The target is a putative transcriptional regulator from Chromatiaceae, possibly just one domain of it. Its site is a largely hydrophobic patch of helices and loops that also includes charged residues.

Target sequence: MKPTYRLVRLAEGMGRTGLGRSAFYAAISDGFLPKPVKLGRASAWPEHELDSVVAAMIRGDSPELLRDLVRRLHAERAHCGRDIAMPG

Starting nanobody: QVQLVETGGGLVQTGGSLRLSCKASGRTYGTTSMGWFRQAPGKERDFVAKITIGFGFTTYADSVKGRFTISRDNASNMVYLLMNNLKPEDTAVYYCAAREGPSEEGKYEEDYNYWGQGTQVTVSS

This is the structural model for those sequences.
Amino acid sequence: MKPTYRLVRLAEGMGRTGLGRSAFYAAISDGFLPKPVKLGRASAWPEHELDSVVAAMIRGDSPELLRDLVRRLHAERAHCGRDIAMPG
Amino acid sequence: QVQLVETGGGLVQTGGSLRLSCKASGRTYGTTSMGWFRQAPGKERDFVAKITIGFGFTTYADSVKGRFTISRDNASNMVYLLMNNLKPEDTAVYYCAAREGPSEEGKYEEDYNYWGQGTQVTVSS
């Protein structure tokens, strides 16, 4: 099977993180969840970015590590699906 | 606008426990964290504890670590401060506070946008 990318909408994002609507947006505003990708007026979130944050929460990562993760996830968006570097 | 109302203050003996509650109402969706401060007579407002609204990360002043627990109920917009093993030096007016926007700190009075009216906690020997 080939890997695919998915964008998920708010209801699924809330379900994956276990957060209610207000907590979900508070977490985005506080830098603990990635900002949405806009599809016209609609908001969606990359599935793998939400999963990365959930994994970090399962590990018990500190708040600072979580904000660092989100910053890296945002930075990686510009190169999604592109080869940046290949180890030797 | 966010409105904050504290309850649960009172008189308790040294070694006793109290639980303070803070209900947030109004336009709360912009709030990223809530906290508790306290002000003893003749002193400035001092940080006690904070909790983030999203994932519930907590921060405590050193003087209360291990004795106080801040918690939150997402469904009811309630924040609680459970105070165990109270000491006379914990006597103060306790204020609930709410912050809008991201912050890595939130330990100072000026970091918070909204304040409750305060509830008195008195710890007798």
């Amino acid at each position: 099977m080939k890997p695919t990318y998915r964008l998920v909408r708010l209801a699924e994002g809330m379900g994956r993180t276990g957060l209610g609507r207000s907590a979900f947006y508070a977490a985005i505003s506080d830098g603990f969840l990635p900002k949405p990708v806009k599809l016209g007026r609609a908001s969606a979130w990359p599935e793998h970015e939400l999963d990365s944050v959930v994994a970090a929460m399962i590990r018990g990562d500190s708040p600072e590590l979580l904000r660092d993760l989100v910053r890296r996830l945002h930075a990686e968006r510009a190169h999604c699906g592109r080869d940046i570097a290949m180890p030797g | 606008q966010v409105q904050l109302v504290e309850t649960g203050g009172g008189l308790v003996q040294t070694g006793g426990s109290l639980r303070l509650s803070c209900k947030a109402s109004g336009r709360t969706y912009g709030t990223t964290s809530m906290g508790w401060f306290r002000q003893a007579p003749g002193k400035e407002r001092d940080f006690v504890a904070k909790i983030t609204i999203g994932f519930g990360f907590t921060t405590y002043a050193d003087s209360v670590k291990g004795r106080f627990t801040i918690s939150r109920d997402n469904a009811s917009n309630m924040v609680y401060l459970l105070m165990n093993n109270l000491k006379p030096e914990d006597t103060a007016v306790y204020y609930c506070a709410a912050r809008e926007g991201p912050s890595e700190e939130g330990k100072y009075e000026e970091d918070y946008n909204y304040w409750g009216q305060g509830t008195q906690v008195t710890v007798s020997s």

Numbering is sequential along each chain, with no antibody scheme, and all mutations are in the nanobody. Every structure and change in binding here is computed, and none is measured.

## Variant 1

Q: Phe55 in CDR2 nestles among target Leu19, Ala27, Phe32, Leu33, Val53, Met57 and Leu66. If we make Phe55→Trp, do we lose predicted affinity?

A: Yes, it falls. Trp hydrogen-bonds to the target's Thr17 backbone but leaves Ala27 and Leu66, and the nanobody's Ser103 loses its backbone hydrogen bond to target Arg67. The larger ring probably fits less well. We keep the starting design.

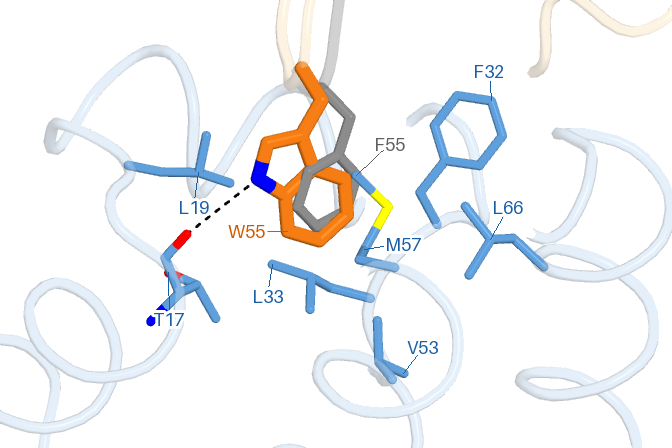
Phe55→Trp near target Thr17, Phe32 and Met57, with the old side chain gray, the new one orange and target residues blue. In every panel, a dashed line is a polar contact in that particular model; the discussion ignores those that don't recur across predictions.

## Variant 2

Q: Thr32 in CDR1 rests against target Ser29 and Asp30; Gly54 in CDR2 grazes target Leu19, Ala23, Ala26 and Ala27. Can Thr32→Ala/Gly54→Lys be expected to damage binding?

A: It can; predicted binding suffers badly, with no reliable placement on the target. Lysine may lack room, or threonine's contacts may be missed.

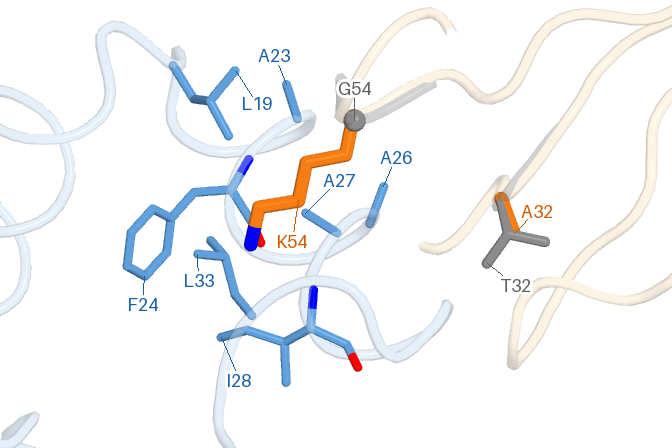
Thr32→Ala/Gly54→Lys on the earlier design's pose, near target Leu19, Ala23 and Ala27.

## Variant 3

Q: Thr31 in CDR1 brushes target Ala26; Glu104 in CDR3 lies against target Arg67 and forms a salt bridge with Arg71. How is predicted binding affected by Thr31→Val/Glu104→Gln?

A: Positively, and this becomes the current lead. Val31 still only brushes Ala26, while neutral Gln104 gives up the salt bridge and holds no lasting contact. The contacts don't explain the gain, and neither mutation can be credited alone.

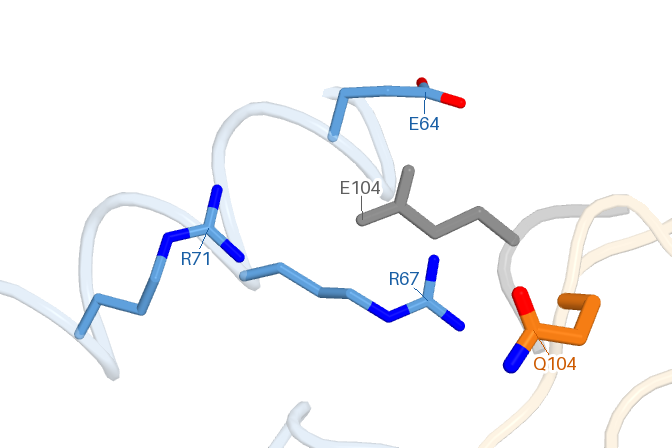
Glu104→Gln near target Glu64, Arg67 and Arg71.

## Variant 4

Q: Phe57 in CDR2 covers target Phe32, Met57, Pro63 and Leu66. Is Phe57→Leu predicted to strengthen or weaken binding?

A: To weaken it greatly, leaving no dependable bound structure. Leucine is hydrophobic too, so this surface probably needs phenylalanine's broad, flat ring.

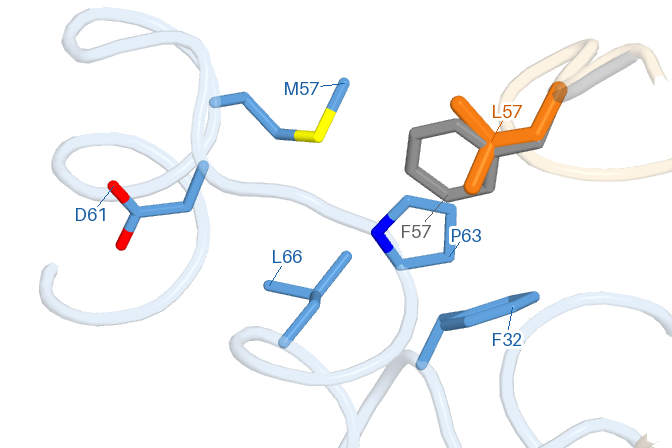
Phe57→Leu on the earlier design's pose, near target Phe32, Met57 and Pro63.

## Variant 5

Q: Gly54 skims target Ala23 and Ala27, and Phe57 lies on the patch around target Met57. If we make Gly54→Ile/Phe57→His, do we lose predicted affinity?

A: Yes, it falls sharply, and the placement becomes uncertain. Branched isoleucine may crowd the helix, and histidine is a smaller, more polar ring. Either could be responsible.

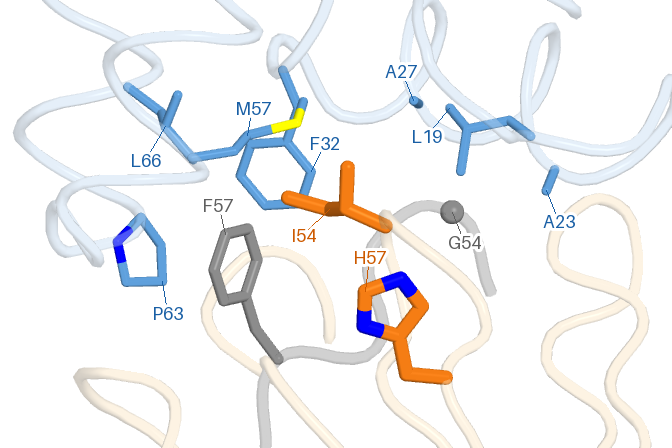
Gly54→Ile/Phe57→His near target Ala23, Ala27, Phe32 and Met57.

## Variant 6

Q: Gly54 lightly touches target Ala23 and Ala27, while Phe55 reaches Leu33, Val53 and their neighbours on the target. Does Gly54→Phe/Phe55→Val damage modelled binding?

A: It does, severely, and no convincing complex emerges. Moving the ring one position plausibly crowds a tight spot while underfilling the hydrophobic pocket.

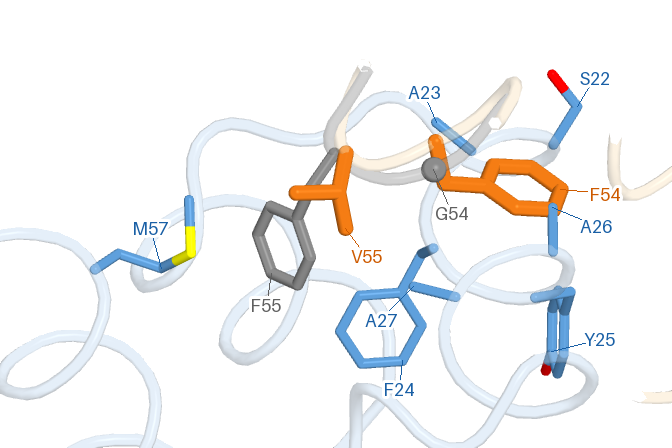
Gly54→Phe/Phe55→Val on the earlier design's pose, near target Ala23, Ala27 and Met57.

## Variant 7

Q: Phe57 contacts target Phe32, Met57, Pro63 and Leu66; Pro102 in CDR3 now just grazes target Ser29 and Asp30. How is predicted binding affected by Phe57→Leu/Pro102→Leu?

A: Very negatively, with no trustworthy pose. Phe57→Leu does this alone, so we learn little about Leu102 except that it offers no rescue.

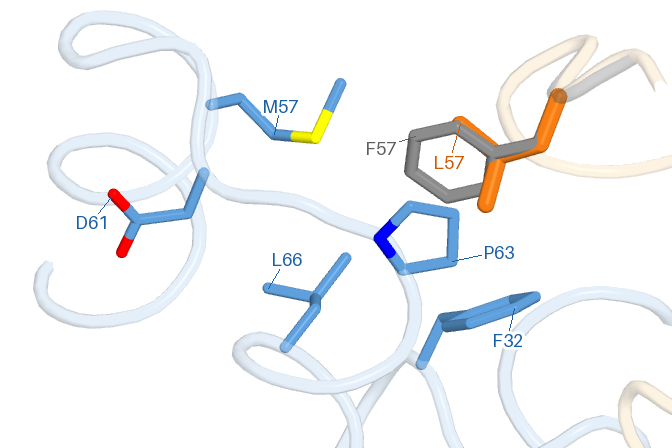
Phe57→Leu on the earlier design's pose, beside target Met57, Pro63 and Leu66.

## Variant 8

Q: Thr32 sits against target Ser29 and Asp30, and in the current lead Ser103's backbone hydrogen-bonds to that Asp30. Is Thr32→Gln/Ser103→Asn predicted to strengthen or weaken binding?

A: To weaken it greatly; the nanobody finds no settled position. Both replacements remain polar but are larger, so size may be the problem at either site.

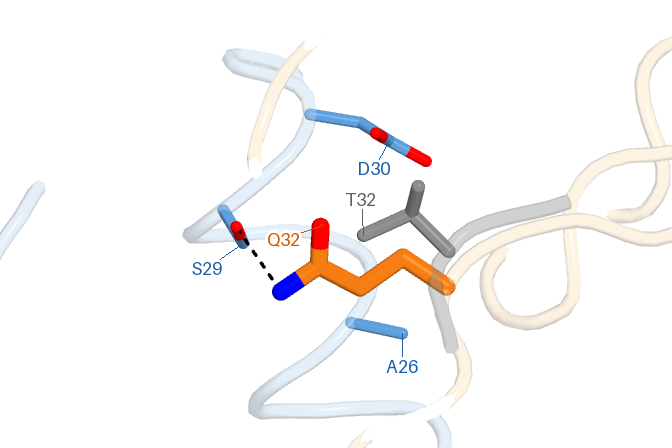
Thr32→Gln near target Ala26, Ser29 and Asp30.

## Variant 9

Q: Gly101 in CDR3 brushes target Ser29, and Ser103 makes its backbone bond to target Asp30. If we make Gly101→Leu/Ser103→Met, do we lose predicted affinity?

A: Yes, it drops steeply, and no contacts can be read reliably. Bulky hydrophobic groups may suit this polar edge poorly, or the loop may need glycine's flexibility.

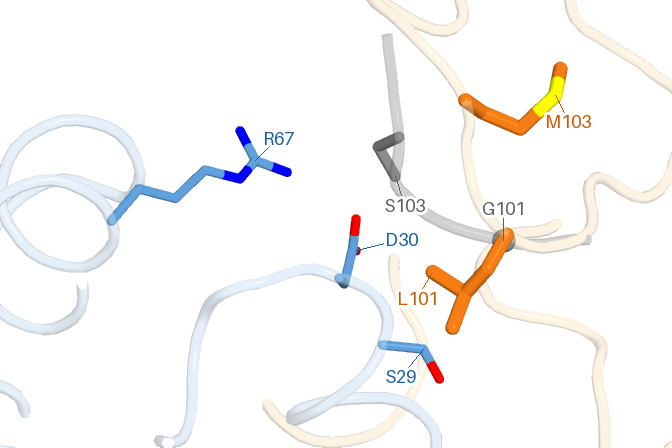
Gly101→Leu/Ser103→Met on the earlier design's pose, near target Ser29, Asp30 and Arg67.

## Variant 10

Q: Thr32 meets target Ser29 and Asp30, and Gly54 lies close to target Ala23, Ala26 and Ala27. Should we expect Thr32→Asn/Gly54→Trp to damage binding?

A: We should; predicted binding suffers heavily, without a credible pose. Tryptophan probably cannot fit so near the helix, though Asn32 may contribute.

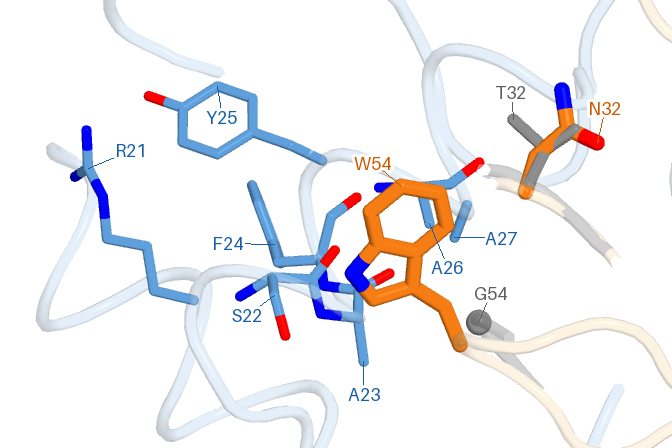
Thr32→Asn/Gly54→Trp on the earlier design's pose, near target Ala23, Ala26 and Ala27.

## Variant 11

Q: Pro102 makes only glancing contact with target Ser29 and Asp30. How is predicted binding affected by Pro102→Gln?

A: Positively, and Gln102 joins the current lead. It settles against target Asp30 and Arg67. Its longer, neutral side chain can both donate and accept hydrogen bonds, which probably suits these oppositely charged neighbours.

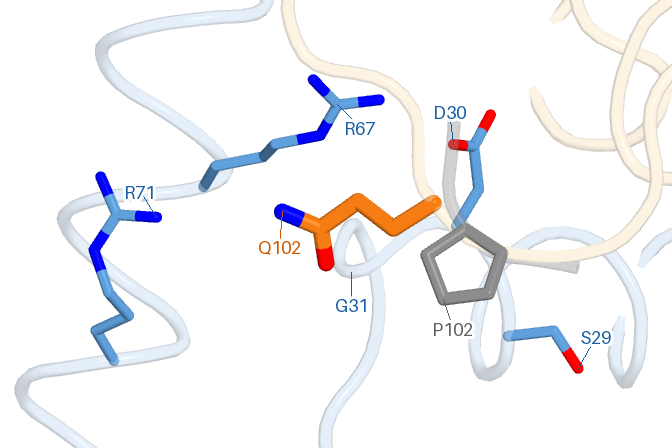
Pro102→Gln near target Asp30, Arg67 and Arg71.

## Variant 12

Q: Ser103's backbone now hydrogen-bonds to target Arg67, while Tyr108 in CDR3 has no persistent target contact. Is Ser103→Ala/Tyr108→Ser predicted to strengthen or weaken binding?

A: To strengthen it, so both enter the current lead. Ala103 keeps the backbone bond, which needs no hydroxyl, and Ser108 makes no lasting contact either. The contacts leave this shared gain unexplained.

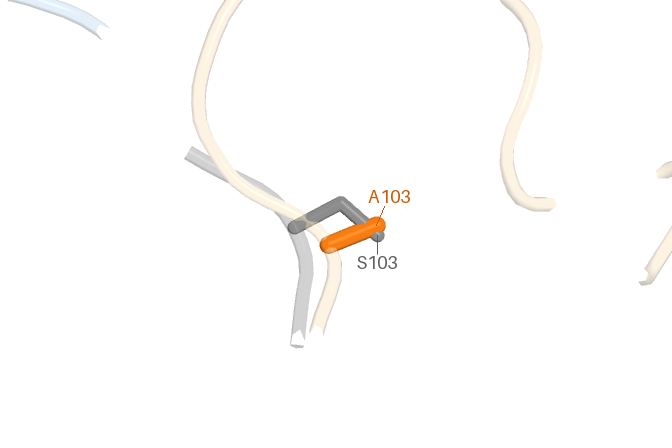
Ser103→Ala, with no target residue close enough to be drawn.

## Variant 13

Q: Gly54 grazes the target around Ala23; Gln102 touches target Asp30 and now hydrogen-bonds to Arg67. If we make Gly54→Arg/Gln102→Arg, do we lose predicted affinity?

A: Yes, a great deal, and the docking becomes unreliable. Arg54 probably lacks room, and Arg102 may be repelled by target Arg67; their effects can't be separated.

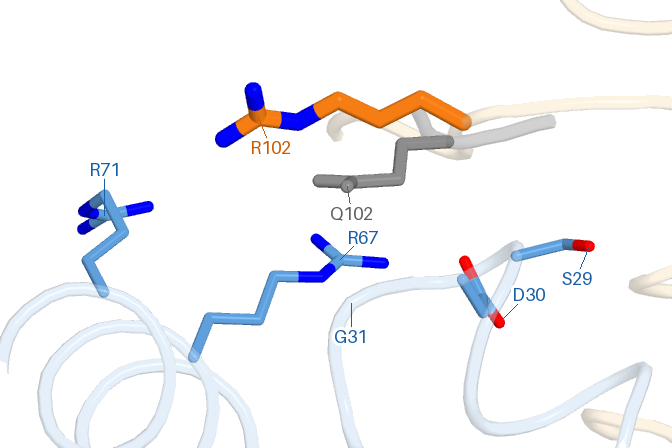
Gln102→Arg on the earlier design's pose, near target Asp30, Arg67 and Arg71.

## Variant 14

Q: Gly54 skims target Leu19, Ala23, Ala26 and Ala27. Does Gly54→Lys by itself damage modelled binding?

A: It does, drastically, leaving no well-defined complex. Glycine's light contacts probably mark a gap too tight for a large side chain, which fits every replacement tried here. This mutation could account for variant 2 without Thr32→Ala.

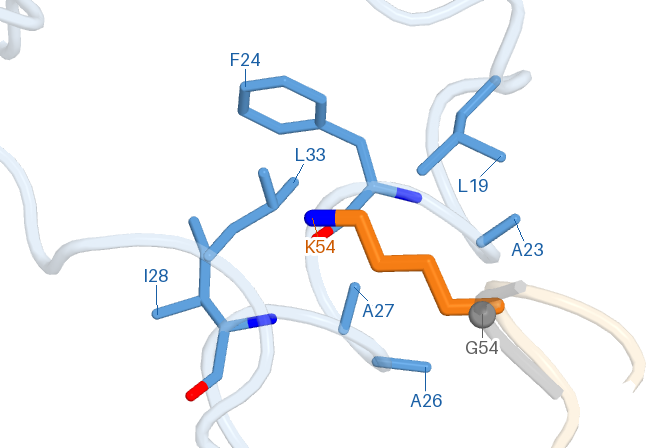
Gly54→Lys on the earlier design's pose, near target Leu19, Ala23, Ala26 and Ala27.

## Variant 15

Q: Thr58 in CDR2 has no stable target contact, and Gln104 brushes target Glu64 and Arg67. How is predicted binding affected by Thr58→Ile/Gln104→Lys?

A: It isn't, really, and the current lead stays. Ile58 gains no steady contact and Lys104 only grazes Arg67, suggesting that both positions are peripheral.

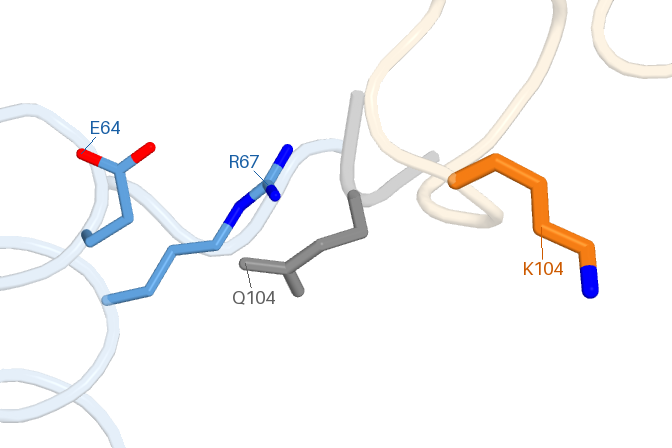
Gln104→Lys near target Glu64 and Arg67.

## Variant 16

Q: Thr32 rests on target Ser29 and Asp30, which Gly101 also touches lightly. Is Thr32→Leu/Gly101→Ala predicted to strengthen or weaken binding?

A: To weaken it greatly, with no dependable placement. Both mutations add nonpolar bulk beside the same polar residues, and either might disturb the fit.

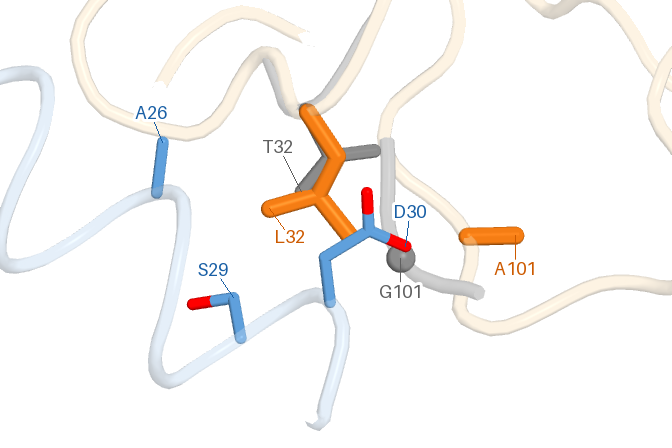
Thr32→Leu/Gly101→Ala near target Ala26, Ser29 and Asp30.

## What the target wants

The best design is variant 12, carrying Thr31→Val/Pro102→Gln/Ser103→Ala/Glu104→Gln/Tyr108→Ser. It is predicted to bind far better than the start, with a confidently modelled interface.

Final sequence: QVQLVETGGGLVQTGGSLRLSCKASGRTYGVTSMGWFRQAPGKERDFVAKITIGFGFTTYADSVKGRFTISRDNASNMVYLLMNNLKPEDTAVYYCAAREGQAQEGKSEEDYNYWGQGTQVTVSS

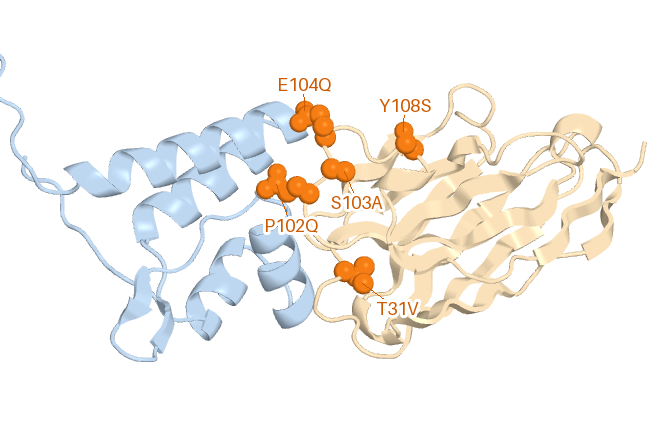
The whole final complex, target pale blue and nanobody pale orange, with side chains that differ from the start as orange spheres.

The predictions favor a hydrophobic core from CDR2: Phe55 in the target pocket around Leu33 and Val53, Phe57 across target Phe32, Met57, Pro63 and Leu66, and Ile53 against target Ala26. Between them, position 54 is best left as glycine.

At the polar edge, they favor neutral Gln102 against target Asp30 and Arg67, and a small residue at 103 whose backbone bonds to Arg67. Position 104 appears not to need its salt bridge. Keeping Thr32 and Gly101 beside target Ser29 and Asp30 is the cautious choice, although neither was changed alone.

The predictions argue against bulk at 54, tryptophan at 55 and leucine at 57. They favor preserving CDR2 and refining the polar contacts of CDR3.